How does an antibody grip a protein surface where greasy side chains sit right beside charged ones? The target here, a GYD domain-containing protein from Nonomuraea, presents a helix bearing isoleucine, leucine and aspartate, flanked by loops of similarly mixed character. A binder has to cover the nonpolar groups while leaving the charges with either water or a suitable partner.

Target sequence: MNTYRVIIRGQFDGLSDEQRERLLAGVDNCRIAFSEEGSLAYDRALTWFTFRFQTVAEDDTAAQIAALDALGYPFTKQTIGVTDLTEVSSRALRRRG

Starting antibody Fv: VH: QVQLQESGPGLVKPSETLSLTCTVSGFSIENYLLHWVRQAPGKGLEWLGVIYNNVIKLYNTPFTSRLTISVDTSKNQFSLKLSSVTAADTAVYYCARLEKYEPDHWGQGTLVTVSS VL: EIVLTQSPDFQSVTPKEKVTITCRASQSVSNYLHWYQQKPDQSPKLLIKHASTLQSGIPSRFSGSGSGTDFTLTINSLEAEDAATYYCQQSYDTRLTFGQGTKLEIK

The two are predicted to dock like this:
């Protein structure tokens, strides 16, 4: 089990009226911090978003699925980036690797 | 309207591969988490796996060596293959779209019997 | 793996009585616990999402409560059509799991 950070960037697609109202009512639509709940940043036109998620998972695949599930809004045209913090942290702490 | 429908052979011989297809309508499947769930007769529900965009896949641990889930976006279909089946794989198989903020959408289920 | 244990496995209940079904998770699932009803030869039907959110079209006699590891589904004033098997399901882990089921019969 490692700690992963996942970034999903995409465009909202097929939002219901309720989902649009919820997003437009949000006060923190420019969150940039990684969190275990997920941090969602989006424009007021509800066209693009960036979702930043941190989780403990068994591998990259499990982390990506957890992030997709945690996002909870329909979207298309996405990119998904995954960083294993355990591996990056280990590499960054060694002087000669 | 969102709809999912399972199809495939209802009878499969032991040691062979069980192969099912879920045809969907009302949405583009490449952007949704799509699941397979089964239920043996008289038993509870068992989650088999999930796929996203034919690239990101996760299988229930007992099935890791026998299960393949795949997507054909051009046909708006996703499929399940379970190899080396035994009588224990006899079940009703469901495909489903499960999401955090939307109602669940389930297929009606298809019974697959593993018998000689 | 997160194991969900339901209680009871089976219950025979007189109409108009209150029914309580419990689900215990082997570890905290926060509020990511959902309840399904399944009638014979039908696919599962979502009743309650996220422990307590009643789904559209579900009668108000159904309610859910709990968080963490201990959850309860309540049916106030049971009706004949509520004879079914009930499952809890967690989505806290990406590997979804279901409880073993609770079968309710009317009598």
């Amino acid at each position: 089990m490692n700690t992963y950070r996942v970034i999903i960037r995409g465009q909202f697609d097929g939002l219901s009226d309720e989902q649009r109202e919820r997003l437009l009512a949000g006060v923190d639509n420019c969150r940039i911090a990684f969190s275990e709940e997920g941090s969602l940043a989006y424009d007021r036109a509800l066209t693009w978003f960036t979702f930043r998620f941190q989780t403990v998972a068994e591998d990259d695949t499990a982390a990506q699925i957890a992030a997709l599930d945690a996002l909870g809004y329909p979207f298309t045209k996405q990119t998904i980036g995954v960083t294993d913090l355990t591996e990056v942290s280990s590499r960054a702490l060694r002087r000669r690797g | 309207q969102v709809q999912l429908q399972e199809s495939g052979p209802g009878l499969v011989k032991p040691s062979e591969t069980l192969s099912l297809t879920c045809t969907v309508s009302g949405f583009s499947i490449e952007n949704y988490l799509l699941h397979w769930v089964r239920q043996a007769p008289g038993k509870g529900l068992e989650w088999l796996g999930v796929i996203y965009n034919n690239v990101i896949k996760l299988y229930n641990t007992p099935f890791t060596s026998r299960l393949t889930i795949s997507v054909d976006t051009s046909k708006n279909q996703f499929s399940l293959k379970l190899s080396s089946v035994t009588a224990a794989d006899t079940a009703v198989y469901y495909c489903a779209r499960l999401e955090k903020y939307e109602p669940d959408h389930w297929g009606q289920g298809t019974l697959v019997t593993v018998s000689s | 793996e997160i194991v969900l244990t339901q209680s009871p496995d089976f219950q025979s209940v007189t109409p108009k009585e209150k029914v309580t079904i419990t689900c215990r998770a082997s570890q905290s699932v926060s509020n990511y616990l959902h309840w399904y009803q399944q009638k014979p030869d039908q696919s599962p039907k979502l009743l309650i999402k996220h422990a307590s959110t009643l789904q559209s079209g579900i009668p108000s006699r159904f309610s859910g409560s709990g968080s963490g590891t201990d959850f309860t589904l309540t049916i106030n004033s049971l009706e004949a059509e509520d004879a079914a098997t009930y499952y809890c399901q967690q989505s806290y882990d990406t590997r979804l799991t279901f409880g073993q089921g609770t079968k309710l019969e009317i009598k």

All structures and binding outcomes described here come from computation, not measurement. Residues are numbered sequentially along each chain, not by an antibody scheme. Each variant is made from, and compared with, the baseline, meaning the best design so far.

Problem: Heavy-chain Asn53, in CDR-H2, only grazes target Gln78. What does Asn53→Glu do?

Solution: The variant ranks about the same, and the starting design remains the baseline. Glu53 brushes target Lys77 without forming a salt bridge, which suggests that merely placing opposite charges near each other is not enough.

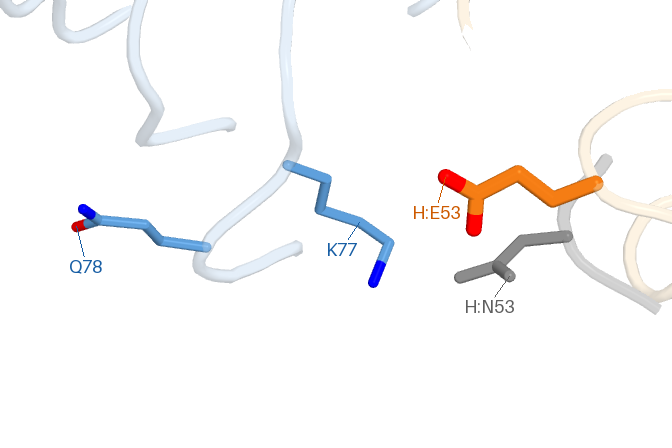
Heavy-chain Asn53→Glu near target Lys77 and Gln78, with the old side chain gray, the new one orange and target residues blue. Here and below, any dashes link polar atoms that lie close in one sampled model; a bond that most other predictions lack is treated as absent in the text.

Problem: Heavy-chain Val55, also in CDR-H2, has no lasting contact with the target. How does Val55→Glu fare?

Solution: It is expected to be a far stronger binder and becomes the baseline. Glu55 forms a salt bridge with target Lys77. Elsewhere, heavy-chain Asn31 gains a hydrogen bond to target Asp13, and the backbone of heavy-chain Lys100 gains one to target Asp69. A carboxylate probably reaches the lysine better from here than from position 53.

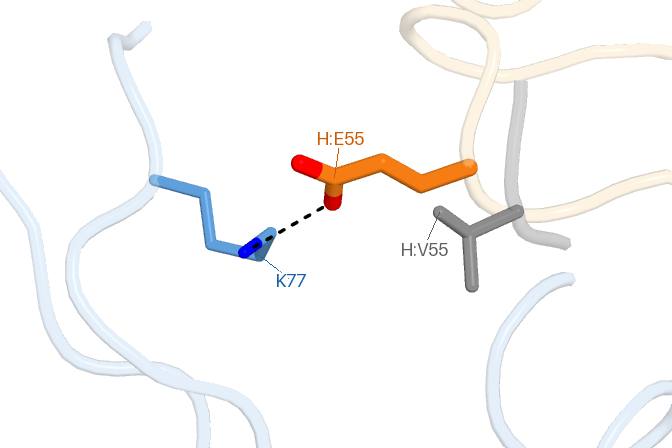
Heavy-chain Val55→Glu with target Lys77.

Problem: Heavy-chain Glu99 in CDR-H3 lightly touches target Asp69, while heavy-chain Ile29 in CDR-H1 and Asp104 in CDR-H3 make no steady contact. What follows from Ile29→Val + Glu99→Gln + Asp104→Gly?

Solution: This variant ranks higher, and all three mutations join Glu55 in the baseline. Gln99 skims target Leu68 and Asp69, while Val29 and Gly104 stay out of contact. Heavy-chain Asn31 gains a hydrogen bond to target Thr76, and heavy-chain Glu102 loses a salt bridge with target Arg22. Removing negative charge near Asp69 may ease repulsion, but no single mutation can be credited.

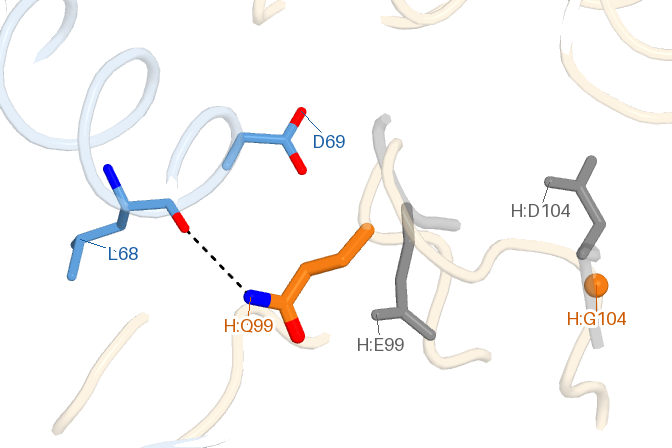
Heavy-chain Glu99→Gln + Asp104→Gly with target Leu68 and Asp69.

Problem: Heavy-chain Tyr52 in CDR-H2 rests against target Leu68. How does Tyr52→Trp compare?

Solution: The ranking hardly moves, so the baseline keeps tyrosine. Trp52 contacts both Leu68 and Phe75 of the target. Heavy-chain Asn31 trades its bond to target Thr76 for one to the Phe75 backbone and packs against target Pro74. There seems to be room for a larger ring, but no clear reward.

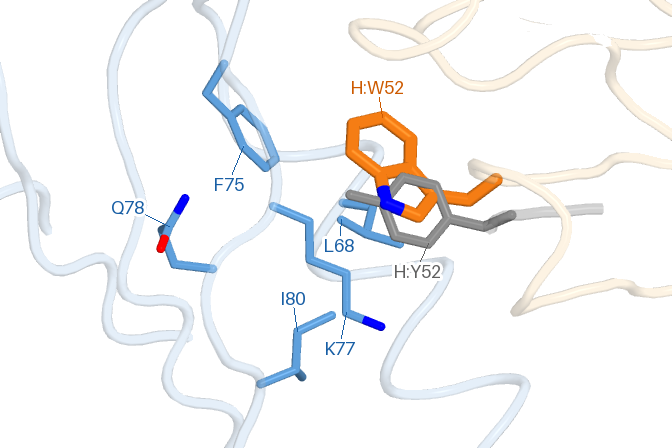
Heavy-chain Tyr52→Trp among target Leu68, Phe75, Lys77, Gln78 and Ile80.

Problem: Heavy-chain Tyr52 contacts target Leu68, heavy-chain Tyr101 in CDR-H3 lies on target Leu71 and Gly72, and light-chain Ser30 in CDR-L1 has no regular partner. What about heavy-chain Tyr52→Phe + Tyr101→Asn + light-chain Ser30→Ile?

Solution: Predicted binding is about unchanged, and the baseline stands. Phe52 packs against target Leu68 and Phe75, Asn101 just reaches target Ala70, and Ile30 remains unengaged. Heavy-chain Gln99 now hydrogen-bonds to the target Asp69 backbone and contacts Gly72, while heavy-chain Asn31 exchanges its target Thr76 bond for packing on Pro74. These gains may offset the lost Tyr101 contacts.

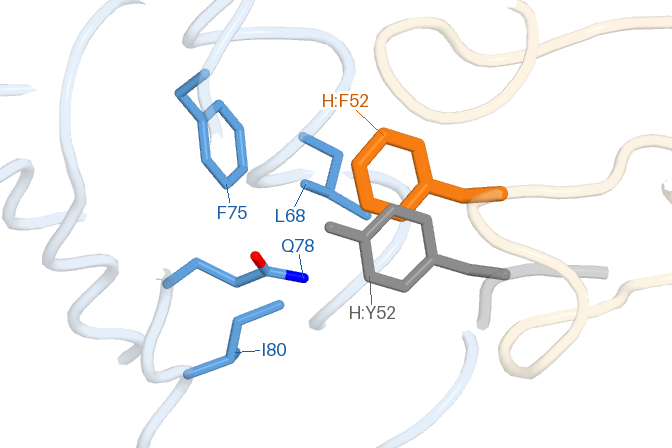
Heavy-chain Tyr52→Phe with target Leu68, Phe75, Gln78 and Ile80.

Problem: Heavy-chain Val50 in CDR-H2 sits against Ile65 on the target helix. What is the effect of Val50→Leu?

Solution: The variant is expected to be a weaker binder, and valine stays. Leu50 still contacts Ile65, but heavy-chain Asn31 loses its bond to target Thr76. That bond also disappears in variants that hold their rank, so the likelier cause is a longer side chain fitting less comfortably.

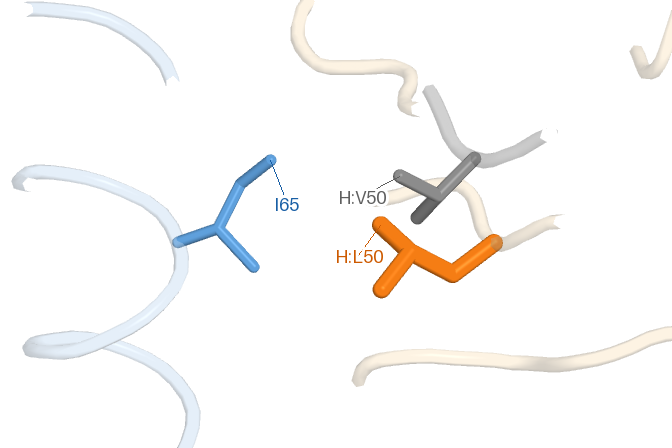
Heavy-chain Val50→Leu beside target Ile65.

Problem: Heavy-chain Val50 contacts target Ile65, heavy-chain Leu98 in CDR-H3 grazes target Asp69, and light-chain Thr94 in CDR-L3 lies against target Ile65 and Ala66. Where does heavy-chain Val50→Tyr + Leu98→Thr + light-chain Thr94→Ser rank?

Solution: It ranks far lower and is set aside. No reliable bound arrangement is predicted, so new contacts cannot be assigned. Crowding by tyrosine at position 50 would fit the leucine result, although the other two mutations may contribute.

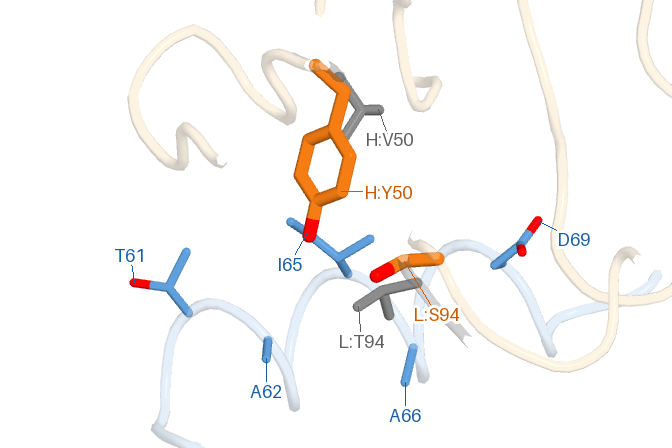
Light-chain Thr94→Ser + heavy-chain Val50→Tyr, overlaid on the baseline pose near target Ala62, Ile65 and Ala66.

Problem: Heavy-chain Leu33 in CDR-H1 nestles among target Ile65, Leu68 and Asp69. In CDR-H3, Lys100 packs against and hydrogen-bonds to that aspartate, and Tyr101 covers target Leu71 and Gly72. What happens with heavy-chain Leu33→Tyr + Lys100→Asn + Tyr101→Met?

Solution: A far weaker binder is expected, and the baseline is retained. The antibody cannot be placed on the target with confidence. Tyrosine may be too bulky for the space leucine fills, but three contacting residues change at once and their effects cannot be separated.

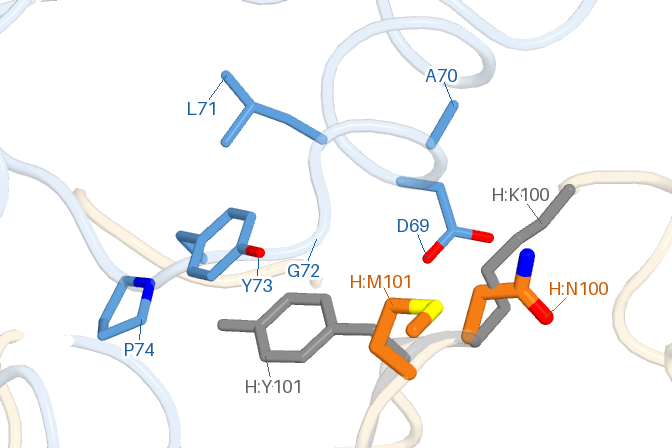
Heavy-chain Lys100→Asn + Tyr101→Met, overlaid on the baseline pose beside target Asp69 through Pro74.

Problem: Heavy-chain Gln99 skims target Leu68 and Asp69, heavy-chain Tyr101 covers target Leu71 and Gly72, and light-chain Arg95 in CDR-L3 forms a salt bridge with target Glu58. How does heavy-chain Gln99→Arg + Tyr101→Glu + light-chain Arg95→Thr fare?

Solution: The combination ranks far lower and is not kept. Arg99 makes only glancing contacts with target Leu68, Asp69, Leu71, Tyr73 and Phe75, while Glu101 and Thr95 have no steady partners. Losing the salt bridge and the tyrosine packing together plausibly accounts for the drop.

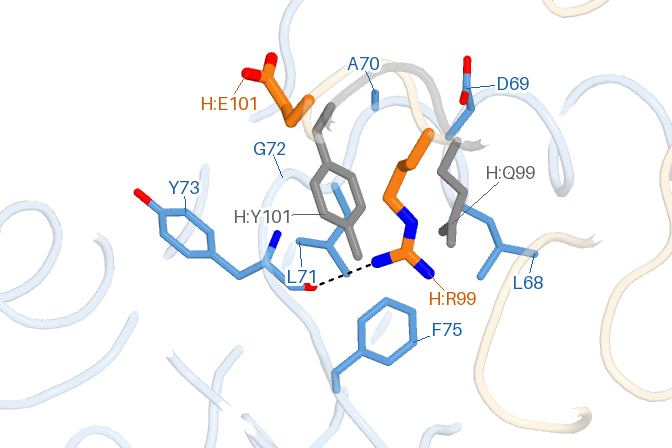
Heavy-chain Gln99→Arg + Tyr101→Glu with target Leu68 through Tyr73 and Phe75.

Problem: Heavy-chain Glu30 in CDR-H1 makes no persistent target contact. What does Glu30→Leu change?

Solution: The variant ranks level with the baseline, which stays as it is. Leu30 only brushes target Phe75, so this position is probably too peripheral for a nonpolar side chain to bury much surface.

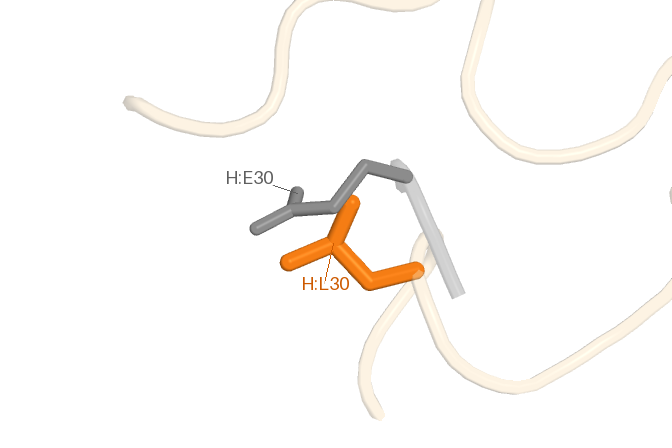
Heavy-chain Glu30→Leu, with no target residue close enough to be drawn.

Problem: Heavy-chain Leu33 contacts target Ile65, Leu68 and Asp69. What is predicted for Leu33→Phe alone?

Solution: It is expected to be a far weaker binder, so leucine remains. The prediction yields no trustworthy pose. Because phenylalanine is also hydrophobic, this single mutation points to size and shape: a rigid ring probably cannot settle against the helix as leucine does.

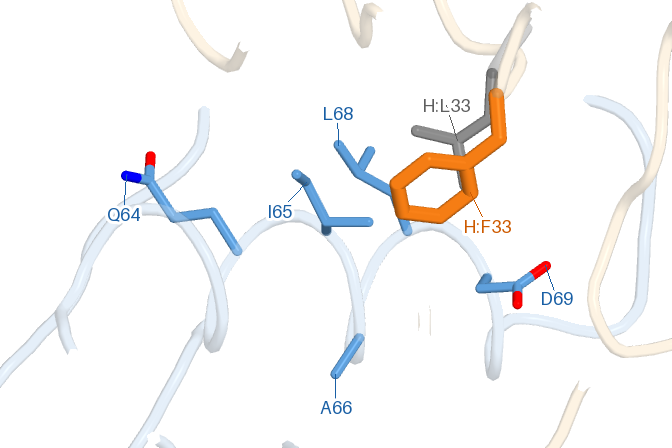
Heavy-chain Leu33→Phe, overlaid on the baseline pose near target Ile65, Leu68 and Asp69.

Problem: Heavy-chain Tyr52 rests on target Leu68, light-chain Thr94 meets target Ile65 and Ala66, and light-chain Arg95 pairs with target Glu58. What comes of heavy-chain Tyr52→Phe + light-chain Thr94→Asp + Arg95→Pro?

Solution: This set ranks far lower and is dropped. Phe52 again contacts target Leu68 and Phe75, but Asp94 scarcely reaches target Ile65, Pro95 has no partner, and heavy-chain Asn31 loses its bond to target Thr76. Since Phe52 is tolerated in an earlier combination, suspicion falls on the light-chain pair, which removes a salt bridge and puts a charge beside nonpolar surface.

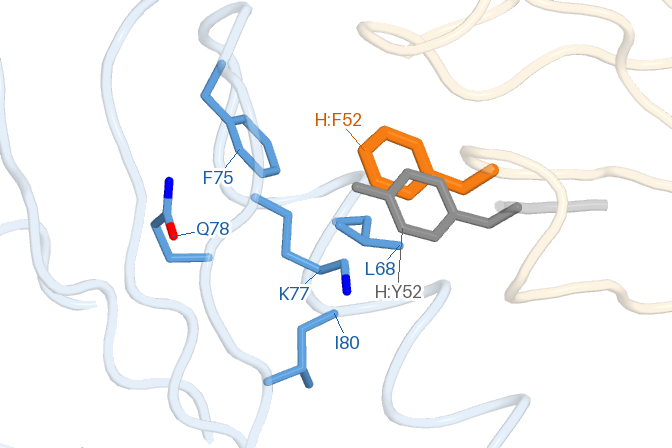
Heavy-chain Tyr52→Phe with target Leu68, Phe75, Lys77, Gln78 and Ile80.

Problem: On the heavy chain, Tyr32 in CDR-H1 lies against target Pro74, Leu33 against target Ile65, Leu68 and Asp69, and Tyr52 against target Leu68. How does Tyr32→Leu + Leu33→Asp + Tyr52→Pro compare?

Solution: Predicted binding is far weaker, leaving the baseline in place. No dependable complex emerges. Aspartate at position 33 would face nonpolar side chains and the like charge of target Asp69, a likely penalty, though the loss of two aromatic rings could matter as well.

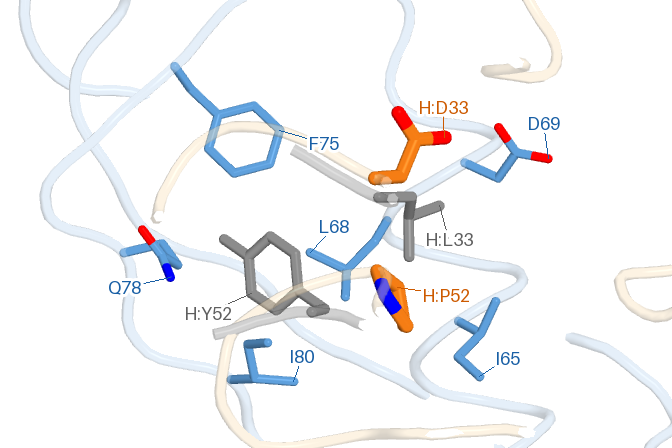
Heavy-chain Leu33→Asp + Tyr52→Pro, overlaid on the baseline pose near target Ile65, Leu68, Asp69 and Phe75.

Problem: Light-chain Thr94 packs against target Ile65 and Ala66. What happens when Thr94→Gly removes its side chain?

Solution: The rank is essentially unchanged, and the baseline keeps threonine. Gly94 lightly touches target Ala62, Ile65 and Ala66, and the pose shifts. Heavy-chain Leu58 gains packing on target Ala62. Heavy-chain Lys100 bonds to the target Glu37 backbone, and its bond to target Asp69 becomes backbone-to-backbone. Heavy-chain Asn31 and Ile56 lose their contacts with target Thr76 and Gln64, respectively. The rearrangement may compensate for the missing side chain.

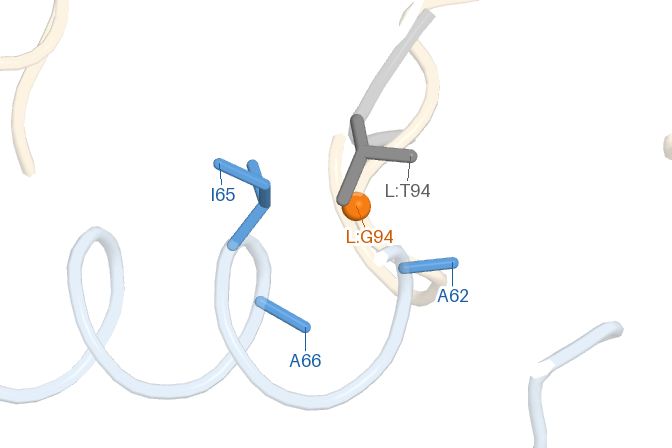
Light-chain Thr94→Gly with target Ala62, Ile65 and Ala66.

Problem: In CDR-H2, heavy-chain Ile56 lies on target Gln64 and Ile65, and heavy-chain Leu58 grazes Ile65. Heavy-chain Lys100 holds target Asp69. Where does Ile56→Asp + Leu58→Lys + Lys100→Tyr land?

Solution: It ranks far lower and is not carried forward. Yet Asp56 hydrogen-bonds to target Gln64 and contacts Ile65, Lys58 forms salt bridges with target Glu58 and Asp59 while packing along the helix, and Tyr100 bonds through its backbone to target Asp69. Light-chain Tyr32 and Thr94 gain hydrogen bonds too, although Thr94 leaves target Ala66 and heavy-chain Asn31 leaves target Thr76. These contacts do not explain the result. One possibility is the cost of stripping water from the new charges.

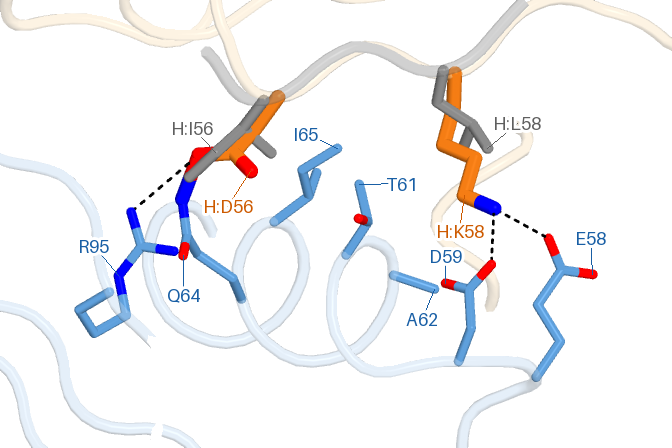
Heavy-chain Ile56→Asp + Leu58→Lys near target Glu58, Asp59, Gln64 and Ile65.

Problem: Heavy-chain Val50 meets target Ile65 with a short, branched side chain. What does Val50→Met, with its flexible one, do?

Solution: A weaker binder is expected, and valine is retained. Met50 still touches Ile65, but heavy-chain Leu33 no longer does, and the bond between heavy-chain Asn31 and target Thr76 is lost. As with leucine, extra length seems to disturb the fit around the helix.

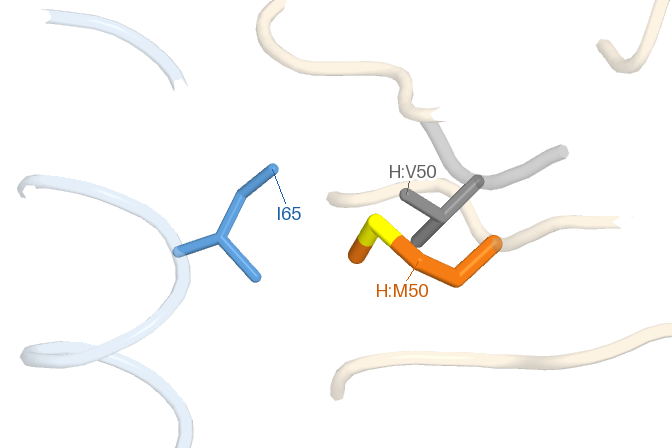
Heavy-chain Val50→Met beside target Ile65.

Problem: Heavy-chain Glu102 in CDR-H3 and light-chain Ser30 and Asn31 in CDR-L1 all lack steady target contacts. What results from heavy-chain Glu102→Asp + light-chain Ser30→Gly + Asn31→Ser?

Solution: The variant ranks about equal, and the baseline is unchanged. None of the new residues engages the target, which probably explains why these modest substitutions matter so little.

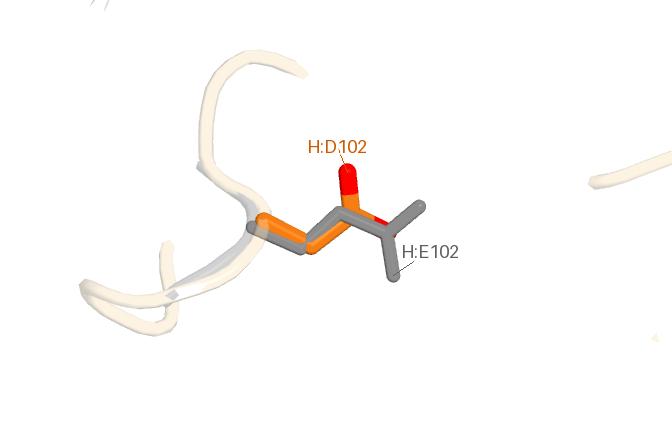
Heavy-chain Glu102→Asp, with no target residue near enough to be shown.

The best design overall carries heavy-chain Ile29→Val + Val55→Glu + Glu99→Gln + Asp104→Gly, with the light chain unchanged. It has a confidently predicted interface and is expected to be a far stronger binder than the starting design.

Final sequence: VH: QVQLQESGPGLVKPSETLSLTCTVSGFSVENYLLHWVRQAPGKGLEWLGVIYNNEIKLYNTPFTSRLTISVDTSKNQFSLKLSSVTAADTAVYYCARLQKYEPGHWGQGTLVTVSS VL: EIVLTQSPDFQSVTPKEKVTITCRASQSVSNYLHWYQQKPDQSPKLLIKHASTLQSGIPSRFSGSGSGTDFTLTINSLEAEDAATYYCQQSYDTRLTFGQGTKLEIK

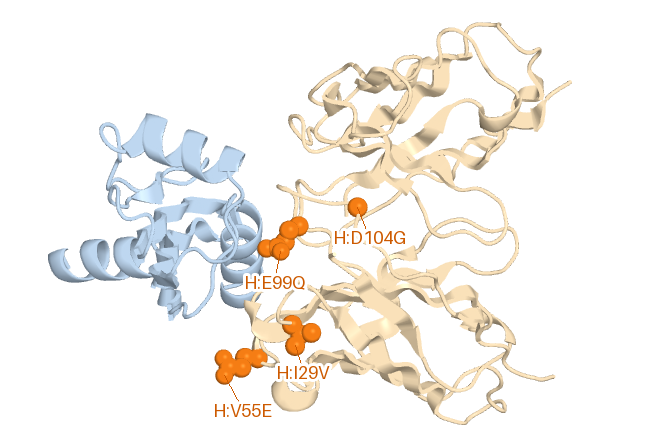
The whole final complex, with the target pale blue, the binder pale orange and side chains that differ from the start as orange spheres.

Against this target, the predictions favor a close nonpolar fit around Ile65 and Leu68 of the helix, supplied by leucine at heavy-chain position 33 and compact valine at position 50. Heavy-chain Ile56 and an aromatic ring at position 52 extend that patch, with tyrosine and tryptophan ranking alike and phenylalanine tolerated in one combination. Heavy-chain Tyr32 and Tyr101 cover the adjoining target loop, and the heavy-chain Lys100 backbone bonds to target Asp69.

Around this core, the predictions favor glutamate at heavy-chain position 55, the only single mutation to give a large gain. Its salt bridge to target Lys77 appears on introduction but is not among the final design's steady contacts, so that explanation remains tentative. Heavy-chain Val29, Gln99 and Gly104 are favored as a group. Light-chain Arg95 appears worth keeping opposite target Glu58, although it is only ever replaced alongside other mutations.

The changes to avoid, by these predictions, are an aromatic ring at heavy-chain position 33, longer side chains at heavy-chain position 50 and, on evidence from combined mutations only, new charges against the nonpolar face of the helix, even where they add contacts.